# Nanobody replacements against an ABM domain-containing protein

The target is an ABM domain-containing protein from Alphaproteobacteria.

Target sequence: MAKIVISAQIDLDPAKREEALKSAQKWIDGALSQDGCIHYDWSADLNNPARVNVFEEWESEESLAHHFANKEYAGMLAHMGSFGIENAVSKKYRVDAEGPVYNAEGKPSEQFD

Starting nanobody, numbered sequentially along the chain: QVQLQESGGGLVQAGGSLRLSCAASGRTFNLGAMGWYRQAPGKEREFVATIFVNGREYYADSVKGRFTISRDNAKNTVYLQMNSLKPEDTAVYYCAAVKITYTSTGLEVEFRYYWGQGTQVTVSS

Modelled complex:
């Protein structure tokens, strides 16, 4: 089963962004506890005060499907909506290869050997 | 650009009913969802209900069975029928609408949110 990576952006009221993220911890913890959740990172964009950047990594399409059906997913969307969300976009990738950025010699490598 | 105008708020005794309306105007094509949020004094805004263009409805647990959302596509209007009102339902109620478009690359679907100004609902005990 191929892993799924998600990159997303959410723009909301810049005056409310810090509070929205600080108070989102329970939904972040909920997602992290779901089977197949590898990474679930919500962060403030340094260069755009309205923007939250989201990075997710899931073991499979099945684990992601369970996440989408879960109340934690719906709860987070409702939560961000309550802080003045203006828009959201996301894109997913199916992983066909993965490997370390640095090889055994400690050098950066673009190869997937 | 979408503008939302709420109406129908007011003062009602506990156990009573109110019907909220929200009319959307402007560029109202592709409104995939419309719904309601509420905010009581000193509290965070919370989700109440949403209705999708396909008619699917979703409710917060606290209002399930008492509130009903509906949509009139010809009028671009969403309604919230609020029955069996309780003092804890007292809040400013905000209409929300979500416009759905593809991004310029075609690789993403963008959800653009629009918000109304709010209508006050006060439930006396």
């Amino acid at each position: 089963m191929a892993k799924i990576v998600i990159s997303a952006q959410i723009d909301l009221d810049p005056a409310k962004r810090e509070e929205a993220l600080k108070s989102a911890q329970k939904w972040i913890d909920g997602a992290l506890s779901q089977d197949g959740c590898i990474h679930y990172d919500w962060s403030a964009d340094l260069n755009n005060p309205a923007r939250v950047n989201v990075f997710e990594e899931w073991e499979s399409e099945e684990s992601l499907a369970h996440h989408f059906a879960n109340k934690e997913y719906a709860g987070m969307l409702a939560h961000m909506g309550s802080f003045g969300i203006e828009n959201a976009v996301s894109k997913k990738y199916r992983v066909d290869a993965e490997g370390p950025v640095y090889n055994a010699e400690g050098k950066p490598s673009e190869q997937f050997d | 650009q979408v503008q939302l105008q709420e109406s129908g708020g007011g003062l009602v005794q506990a156990g009573g009913s109110l019907r909220l309306s929200c009319a959307a105007s402007g560029r109202t094509f592709n409104l995939g969802a419309m719904g309601w949020y509420r905010q009581a004094p000193g509290k965070e805004r919370e989700f109440v209900a949403t209705i999708f263009v396909n008619g699917r409805e979703y409710y917060a647990d606290s209002v399930k069975g008492r509130f009903t959302i509906s949509r009139d596509n010809a009028k671009n209007t969403v309604y919230l029928q609020m029955n069996s009102l309780k003092p804890e339902d007292t809040a400013v109620y905000y209409c929300a609408a979500v416009k759905i478009t593809y991004t310029s690359t075609g690789l993403e679907v963008e959800f653009r949110y629009y918000w109304g100004q709010g209508t006050q609902v006060t439930v006396s005990s």

All structures and binding outcomes here are computed estimates, and none has been measured.

Trial 1. Y113F removes the hydroxyl from a CDR3 tyrosine that rests against target Ile85 and Glu86 and shares a backbone hydrogen bond with Glu86. The variant is predicted to bind better and becomes the running best. Phe113 keeps those contacts and also reaches target Asn87. A less polar ring may settle more easily beside the hydrophobic Ile85.

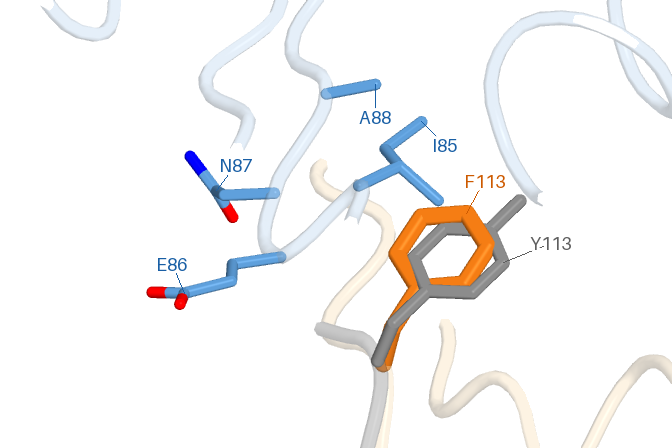
Y113F, with the old side chain in gray, the new one in orange, and target Ile85, Glu86, Asn87 and Ala88 in blue. Only one of the repeated predictions is pictured each time, with dashes for its possible hydrogen bonds; the text goes by what most predictions agree on, which may be fewer bonds.

Trial 2. L107G, E108T and F111L shrink three CDR3 side chains. Leu107 grazes target Ser90 and Lys91, Glu108 lies along target Val89, Ser90 and Lys91, and Phe111 touches target Ala88 and pairs with its backbone. The combination is predicted to bind far worse and is dropped. No reliable binding geometry emerges. Lost packing or the flexibility of glycine could unsettle the loop, but the replacements cannot be judged separately.

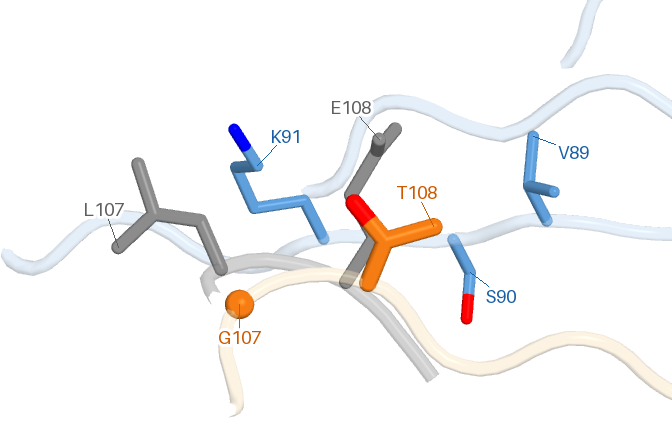
E108T and L107G beside target Val89, Ser90 and Lys91.

Trial 3. Y58M replaces a CDR2 ring lying against target Ala74, while E110D shortens a CDR3 side chain touching target Asn87 and Val89. The pair is predicted to bind much more weakly, so the running best stands. The variant cannot be placed with confidence. Methionine lacks a flat face and aspartate has less reach than glutamate, and either loss could matter.

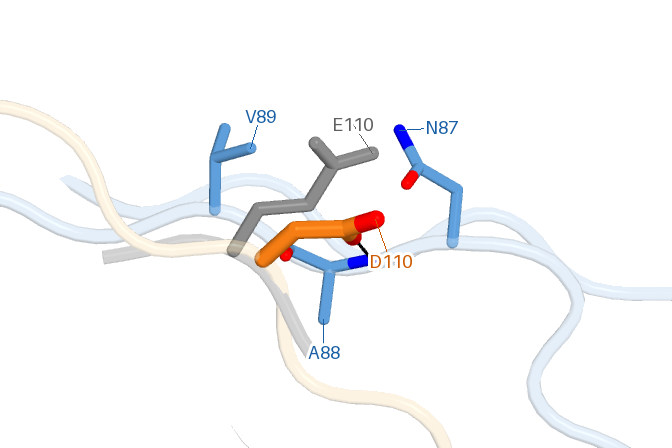
E110D beside target Asn87, Ala88 and Val89.

Trial 4. Y58S alone exchanges the tyrosine on target Ala74 for a small polar residue. Predicted to bind far worse, it is discarded. Its position on the target is uncertain. Serine keeps a hydroxyl but loses the ring, which suggests that the ring's broad surface is what suits this target helix.

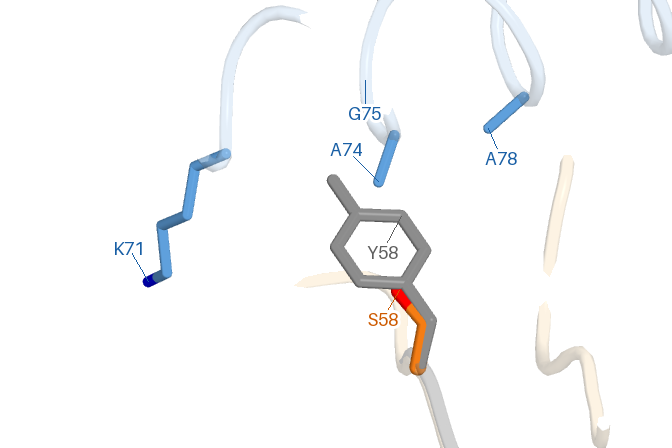
Y58S, laid onto the earlier design's pose, near target Lys71, Ala74, Gly75 and Ala78.

Trial 5. R56I, Y58F and L107I come together. Binder Arg56 has no consistent partner, Tyr58 meets target Ala74, and Leu107 brushes target Ser90 and Lys91. The variant is predicted to bind worse and is not kept. Ile56 skims target Ala69 and Ala74, Phe58 covers Gly75 and Ala78, and Ile107 presses on Lys91. Binder Phe52 gains target Ala74, but Glu110 loses its packing against Asn87, as does Phe113 against Glu86 and Asn87. The losses along the target strand may outweigh the gains on the helix.

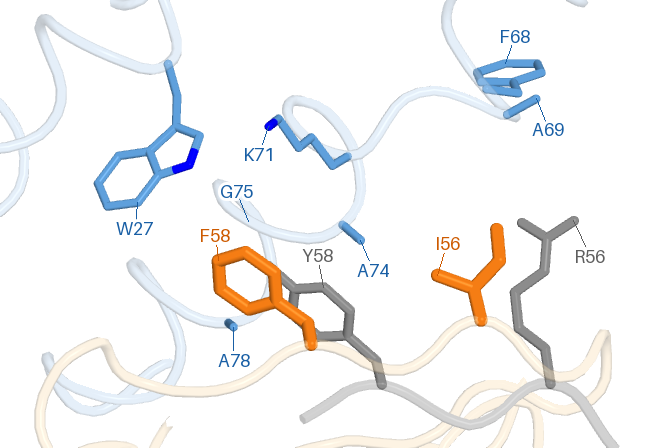
Y58F and R56I among target Trp27, Phe68, Ala69, Lys71, Ala74, Gly75 and Ala78.

Trial 6. V109I and F111I alter residues whose backbones hydrogen-bond to target Ser90 and Ala88, respectively, with Phe111 also resting on Ala88. This design is predicted to bind far more weakly and is set aside. No dependable complex is obtained. Isoleucine generally suits strands, so the trouble may be local shape, either added bulk at 109 or a branched chain replacing the ring at 111.

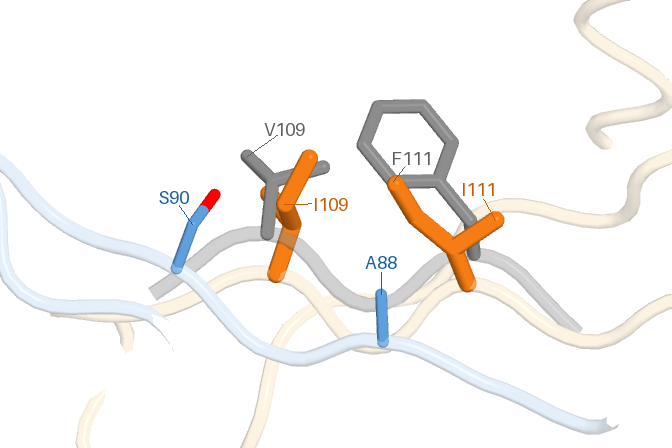
F111I and V109I opposite target Ala88 and Ser90.

Trial 7. R112H replaces a CDR3 arginine in only light contact with target Glu86 and Asn87. The running best stays, since the variant is predicted to bind far worse. Its placement is unreliable, and such light contacts hardly explain the loss. One possibility is that the shorter, mostly neutral histidine gives up a longer-range attraction to Glu86.

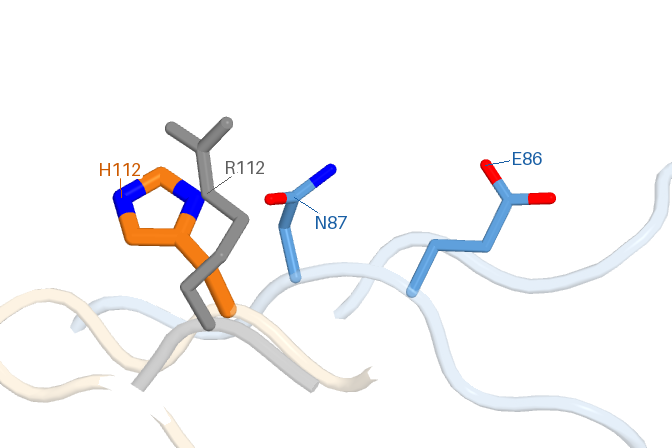
R112H near target Glu86 and Asn87.

Trial 8. F113L puts a branched aliphatic chain in place of the ring that touches target Ile85, Glu86 and Asn87, at a position backbone-bonded to Glu86. It is predicted to bind much worse, and Phe113 is retained. The modelling finds no convincing arrangement. Leucine is hydrophobic too, so reach or shape probably matters here as well.

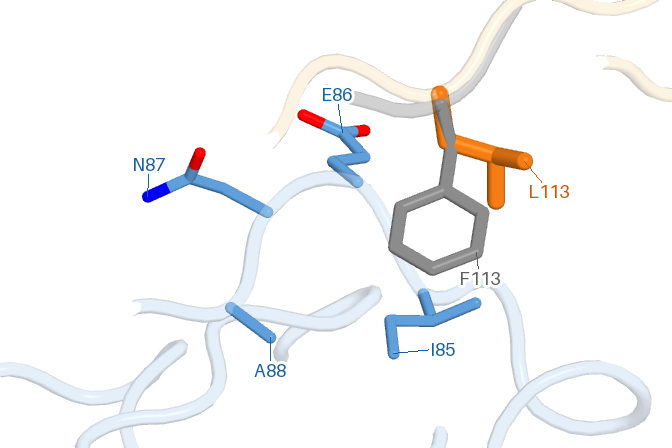
F113L, laid onto the earlier design's pose, beside target Ile85, Glu86, Asn87 and Ala88.

Trial 9. V109T swaps a methyl for a hydroxyl on the residue paired with the backbone of target Ser90. The design is predicted to bind more tightly, and Thr109 joins Phe113 in the running best. The backbone bond persists. Elsewhere, binder Tyr37 gains a hydrogen bond to the backbone of target Ala78 and Phe113 reaches Leu77, while Glu110 leaves Asn87. Threonine keeps valine's size and strand-friendly branching, and its polarity may better suit the neighbouring serine.

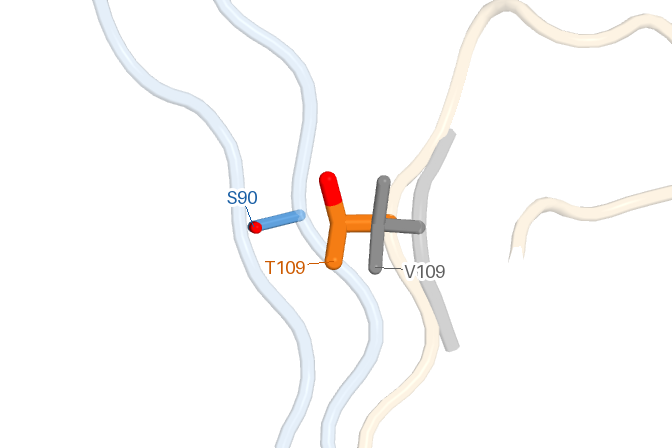
V109T opposite target Ser90.

Trial 10. R56W and L107W introduce two large rings. Binder Arg56 now hydrogen-bonds to the backbone of target Ala69, and Leu107 still skims Ser90 and Lys91. The variant is predicted to bind more weakly and is dropped. Trp56 lies against target Lys71 and Ala74 without that hydrogen bond, while Trp107 remains peripheral. The added surface may not repay the lost polar contact.

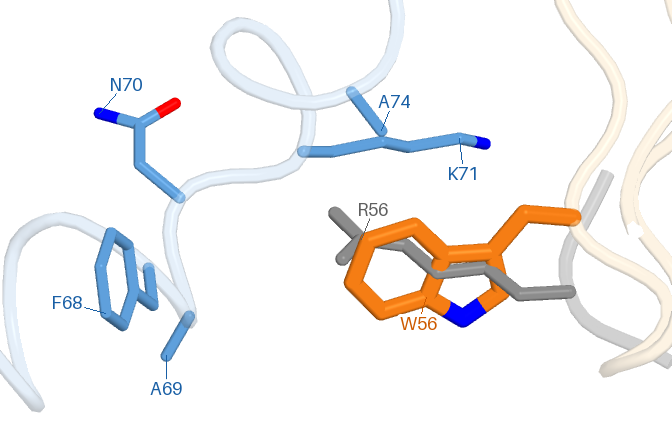
R56W near target Phe68, Ala69, Asn70, Lys71 and Ala74.

Trial 11. L107R adds a positive charge where leucine grazes target Ser90 and Lys91, and E110T removes a negative one from the residue resting on target Val89. Together they are predicted to bind far worse, and the running best is unchanged. Both positions keep their contacts, binder Glu44 gains a salt bridge to target Lys16, and Phe111 settles against Ala88. These contacts do not explain the decline.

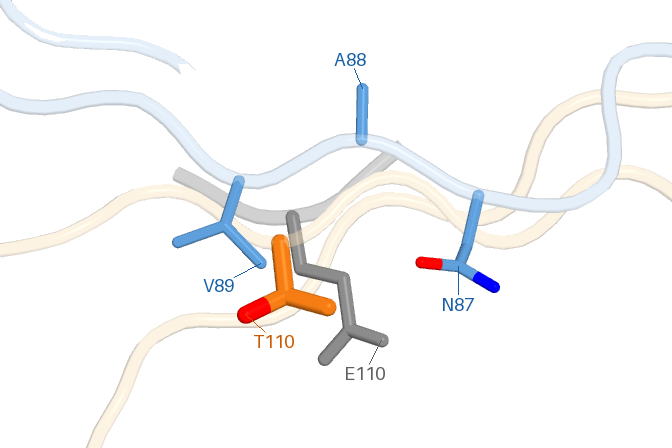
E110T beside target Asn87, Ala88 and Val89.

Trial 12. G32H, Y58F and F111L span all three CDRs. Gly32 has no steady partner, Tyr58 covers target Ala74, Gly75 and Ala78, and Phe111 pairs with the backbone of target Ala88. The result is predicted to bind better, and all three are carried forward. His32 just reaches target Tyr73, Phe58 adds Trp27 and Lys71, and Leu111 preserves the backbone bond. Binder Thr109 and Glu110 gain hydrogen bonds to target Ser90 and Asn87, respectively, although Arg45 loses its bond to Ser82 and Phe113 its packing against Glu86 and Asn87. The gain may reflect a broader reseating. Y58F and F111L each appeared in a discarded combination, and no single replacement can take the credit.

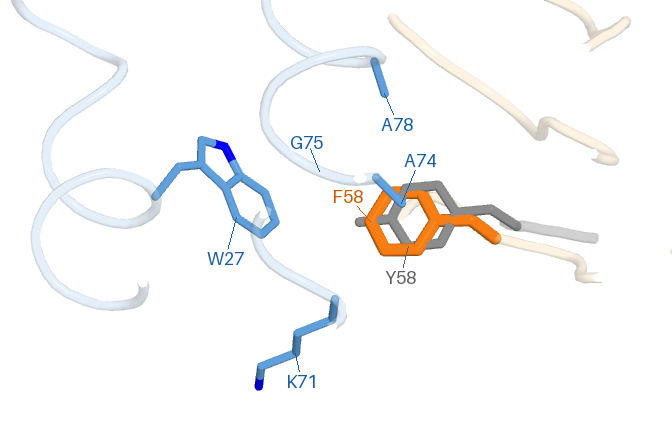
Y58F among target Trp27, Lys71, Ala74, Gly75 and Ala78.

Trial 13. V53S changes a CDR2 valine with no regular target contact, and L107R changes the leucine at the edge of target Ser90 and Lys91. Predicted to bind more tightly, this variant becomes the running best. Ser53 still has no steady partner and Arg107 only brushes Lys91, but binder Leu111 now meets target Leu77. The benefit is probably indirect. Since L107R is tolerated here, E110T is the likelier cause of the loss in trial 11, though the backgrounds differ.

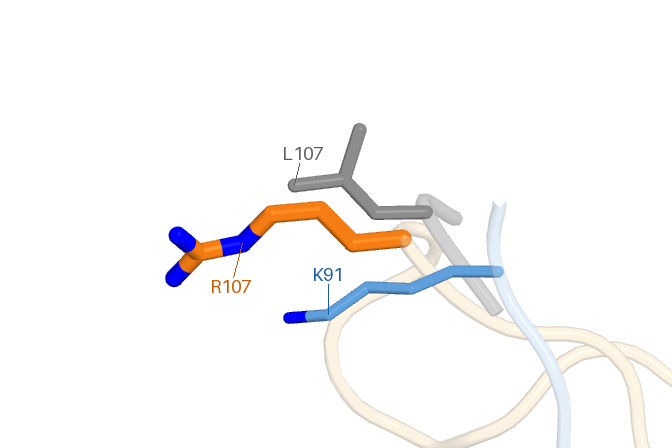
L107R near target Lys91.

Trial 14. F113M substitutes a flexible chain for the ring now seated against target Leu77, Gly81 and Ile85, at the position backbone-bonded to Glu86. The variant is predicted to bind about equally well, and Phe113 stays. Met113 retains only Gly81 and Ile85. Binder Leu111 shifts from target Leu77 to Ile85, Arg45 replaces Phe47 as a hydrogen-bond partner of target Ser82, and Glu110 loses its bond to Asn87. Long, unbranched methionine may adapt to this site in a way that leucine could not in the earlier design.

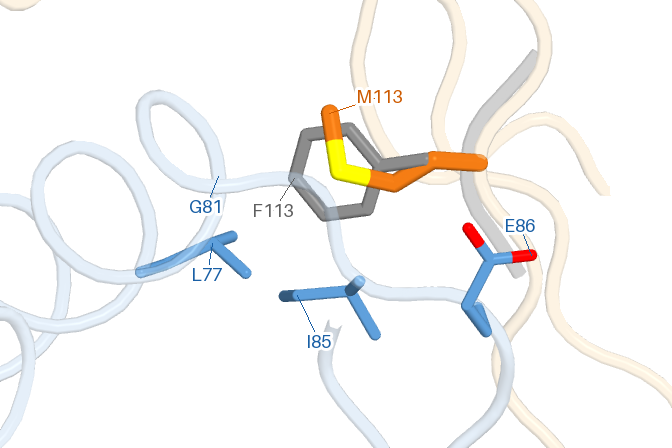
F113M beside target Leu77, Gly81, Ile85 and Glu86.

Trial 15. E108L alone makes the side chain along target Val89, Ser90 and Lys91 hydrophobic. It is predicted to bind far more weakly and is not adopted. There is no trustworthy complex to inspect. Glutamate may offer both packing and a favorable charge near Lys91, although no salt bridge is modelled between them.

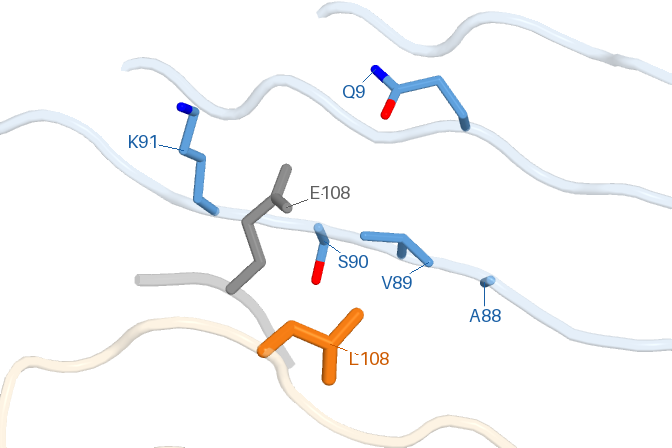
E108L, laid onto the earlier design's pose, near target Gln9, Ala88, Val89, Ser90 and Lys91.

Trial 16. F52M replaces a CDR2 ring nestled against target Tyr73, Ala74 and Leu77. The design is predicted to bind much worse, so Phe52 remains. Met52 merely grazes Tyr73. Binder Arg56 also loses hydrogen bonds to the backbone of target Phe68 and Asn70, and Phe58 leaves Gly75. The rigid ring probably both covers the helix and holds the rest of CDR2 in position.

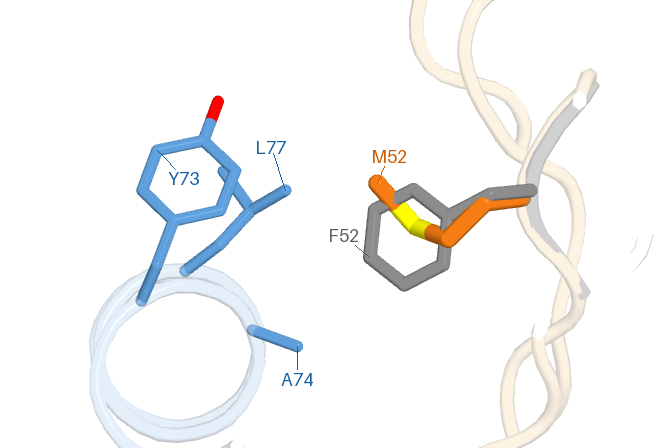
F52M beside target Tyr73, Ala74 and Leu77.

Trial 17. E108M and R112L exchange two charged side chains for nonpolar ones. Glu108 runs along target Val89, Ser90 and Lys91, and Arg112 now rests on target Asn87. The pair is predicted to bind far worse and is discarded. Its bound arrangement is unresolved. The result agrees with trials 7 and 15, suggesting that long, charged side chains suit both positions.

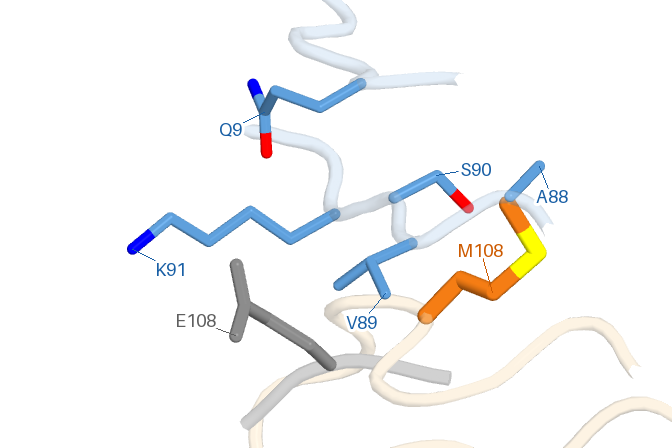
E108M, laid onto the earlier design's pose, near target Gln9, Ala88, Val89, Ser90 and Lys91.

The overall best is the design from trial 13, carrying G32H, V53S, Y58F, L107R, V109T, F111L and Y113F. It is predicted to bind far better than the starting nanobody, and its interface is modelled with confidence.

Final sequence: QVQLQESGGGLVQAGGSLRLSCAASGRTFNLHAMGWYRQAPGKEREFVATIFSNGREFYADSVKGRFTISRDNAKNTVYLQMNSLKPEDTAVYYCAAVKITYTSTGRETELRFYWGQGTQVTVSS

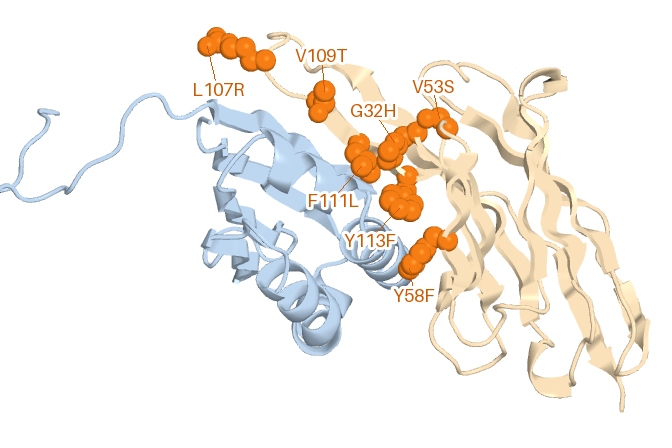
The final complex, with the target in pale blue, the binder in pale orange, and side chains that differ from the start as orange spheres.

The predictions favor a binder that pairs with the target's strand while covering the adjacent helix. The backbones of binder Thr109, Leu111 and Phe113 bond to target Ser90, Ala88 and Glu86, respectively, and Leu111 and Phe113 both touch Leu77. Threonine is preferred to valine at 109. At 113, phenylalanine is preferred to tyrosine and strongly to leucine, with methionine about equal. The alternating positions favor long, charged side chains: binder Glu108 along target Val89 to Lys91, Arg112 on Asn87, and probably Glu110, never changed alone, on Asn87 and Val89.

On the helical side, the predictions favor aromatic rings at binder positions 52 and 58, the first against target Tyr73, Ala74 and Leu77, the second over the small Ala74, Gly75 and Ala78 and beside Trp27. Binder Arg56 hydrogen-bonds to the backbone of target Phe68 to Asn70, His32 bonds to Tyr73, and framework Tyr37 and Phe47 hold the stretch from target Ala78 to Ser82. The changes to avoid, on these predictions, are removing either CDR2 ring, making position 56 hydrophobic, and shortening or neutralizing the charged side chains at 108, 110 and 112.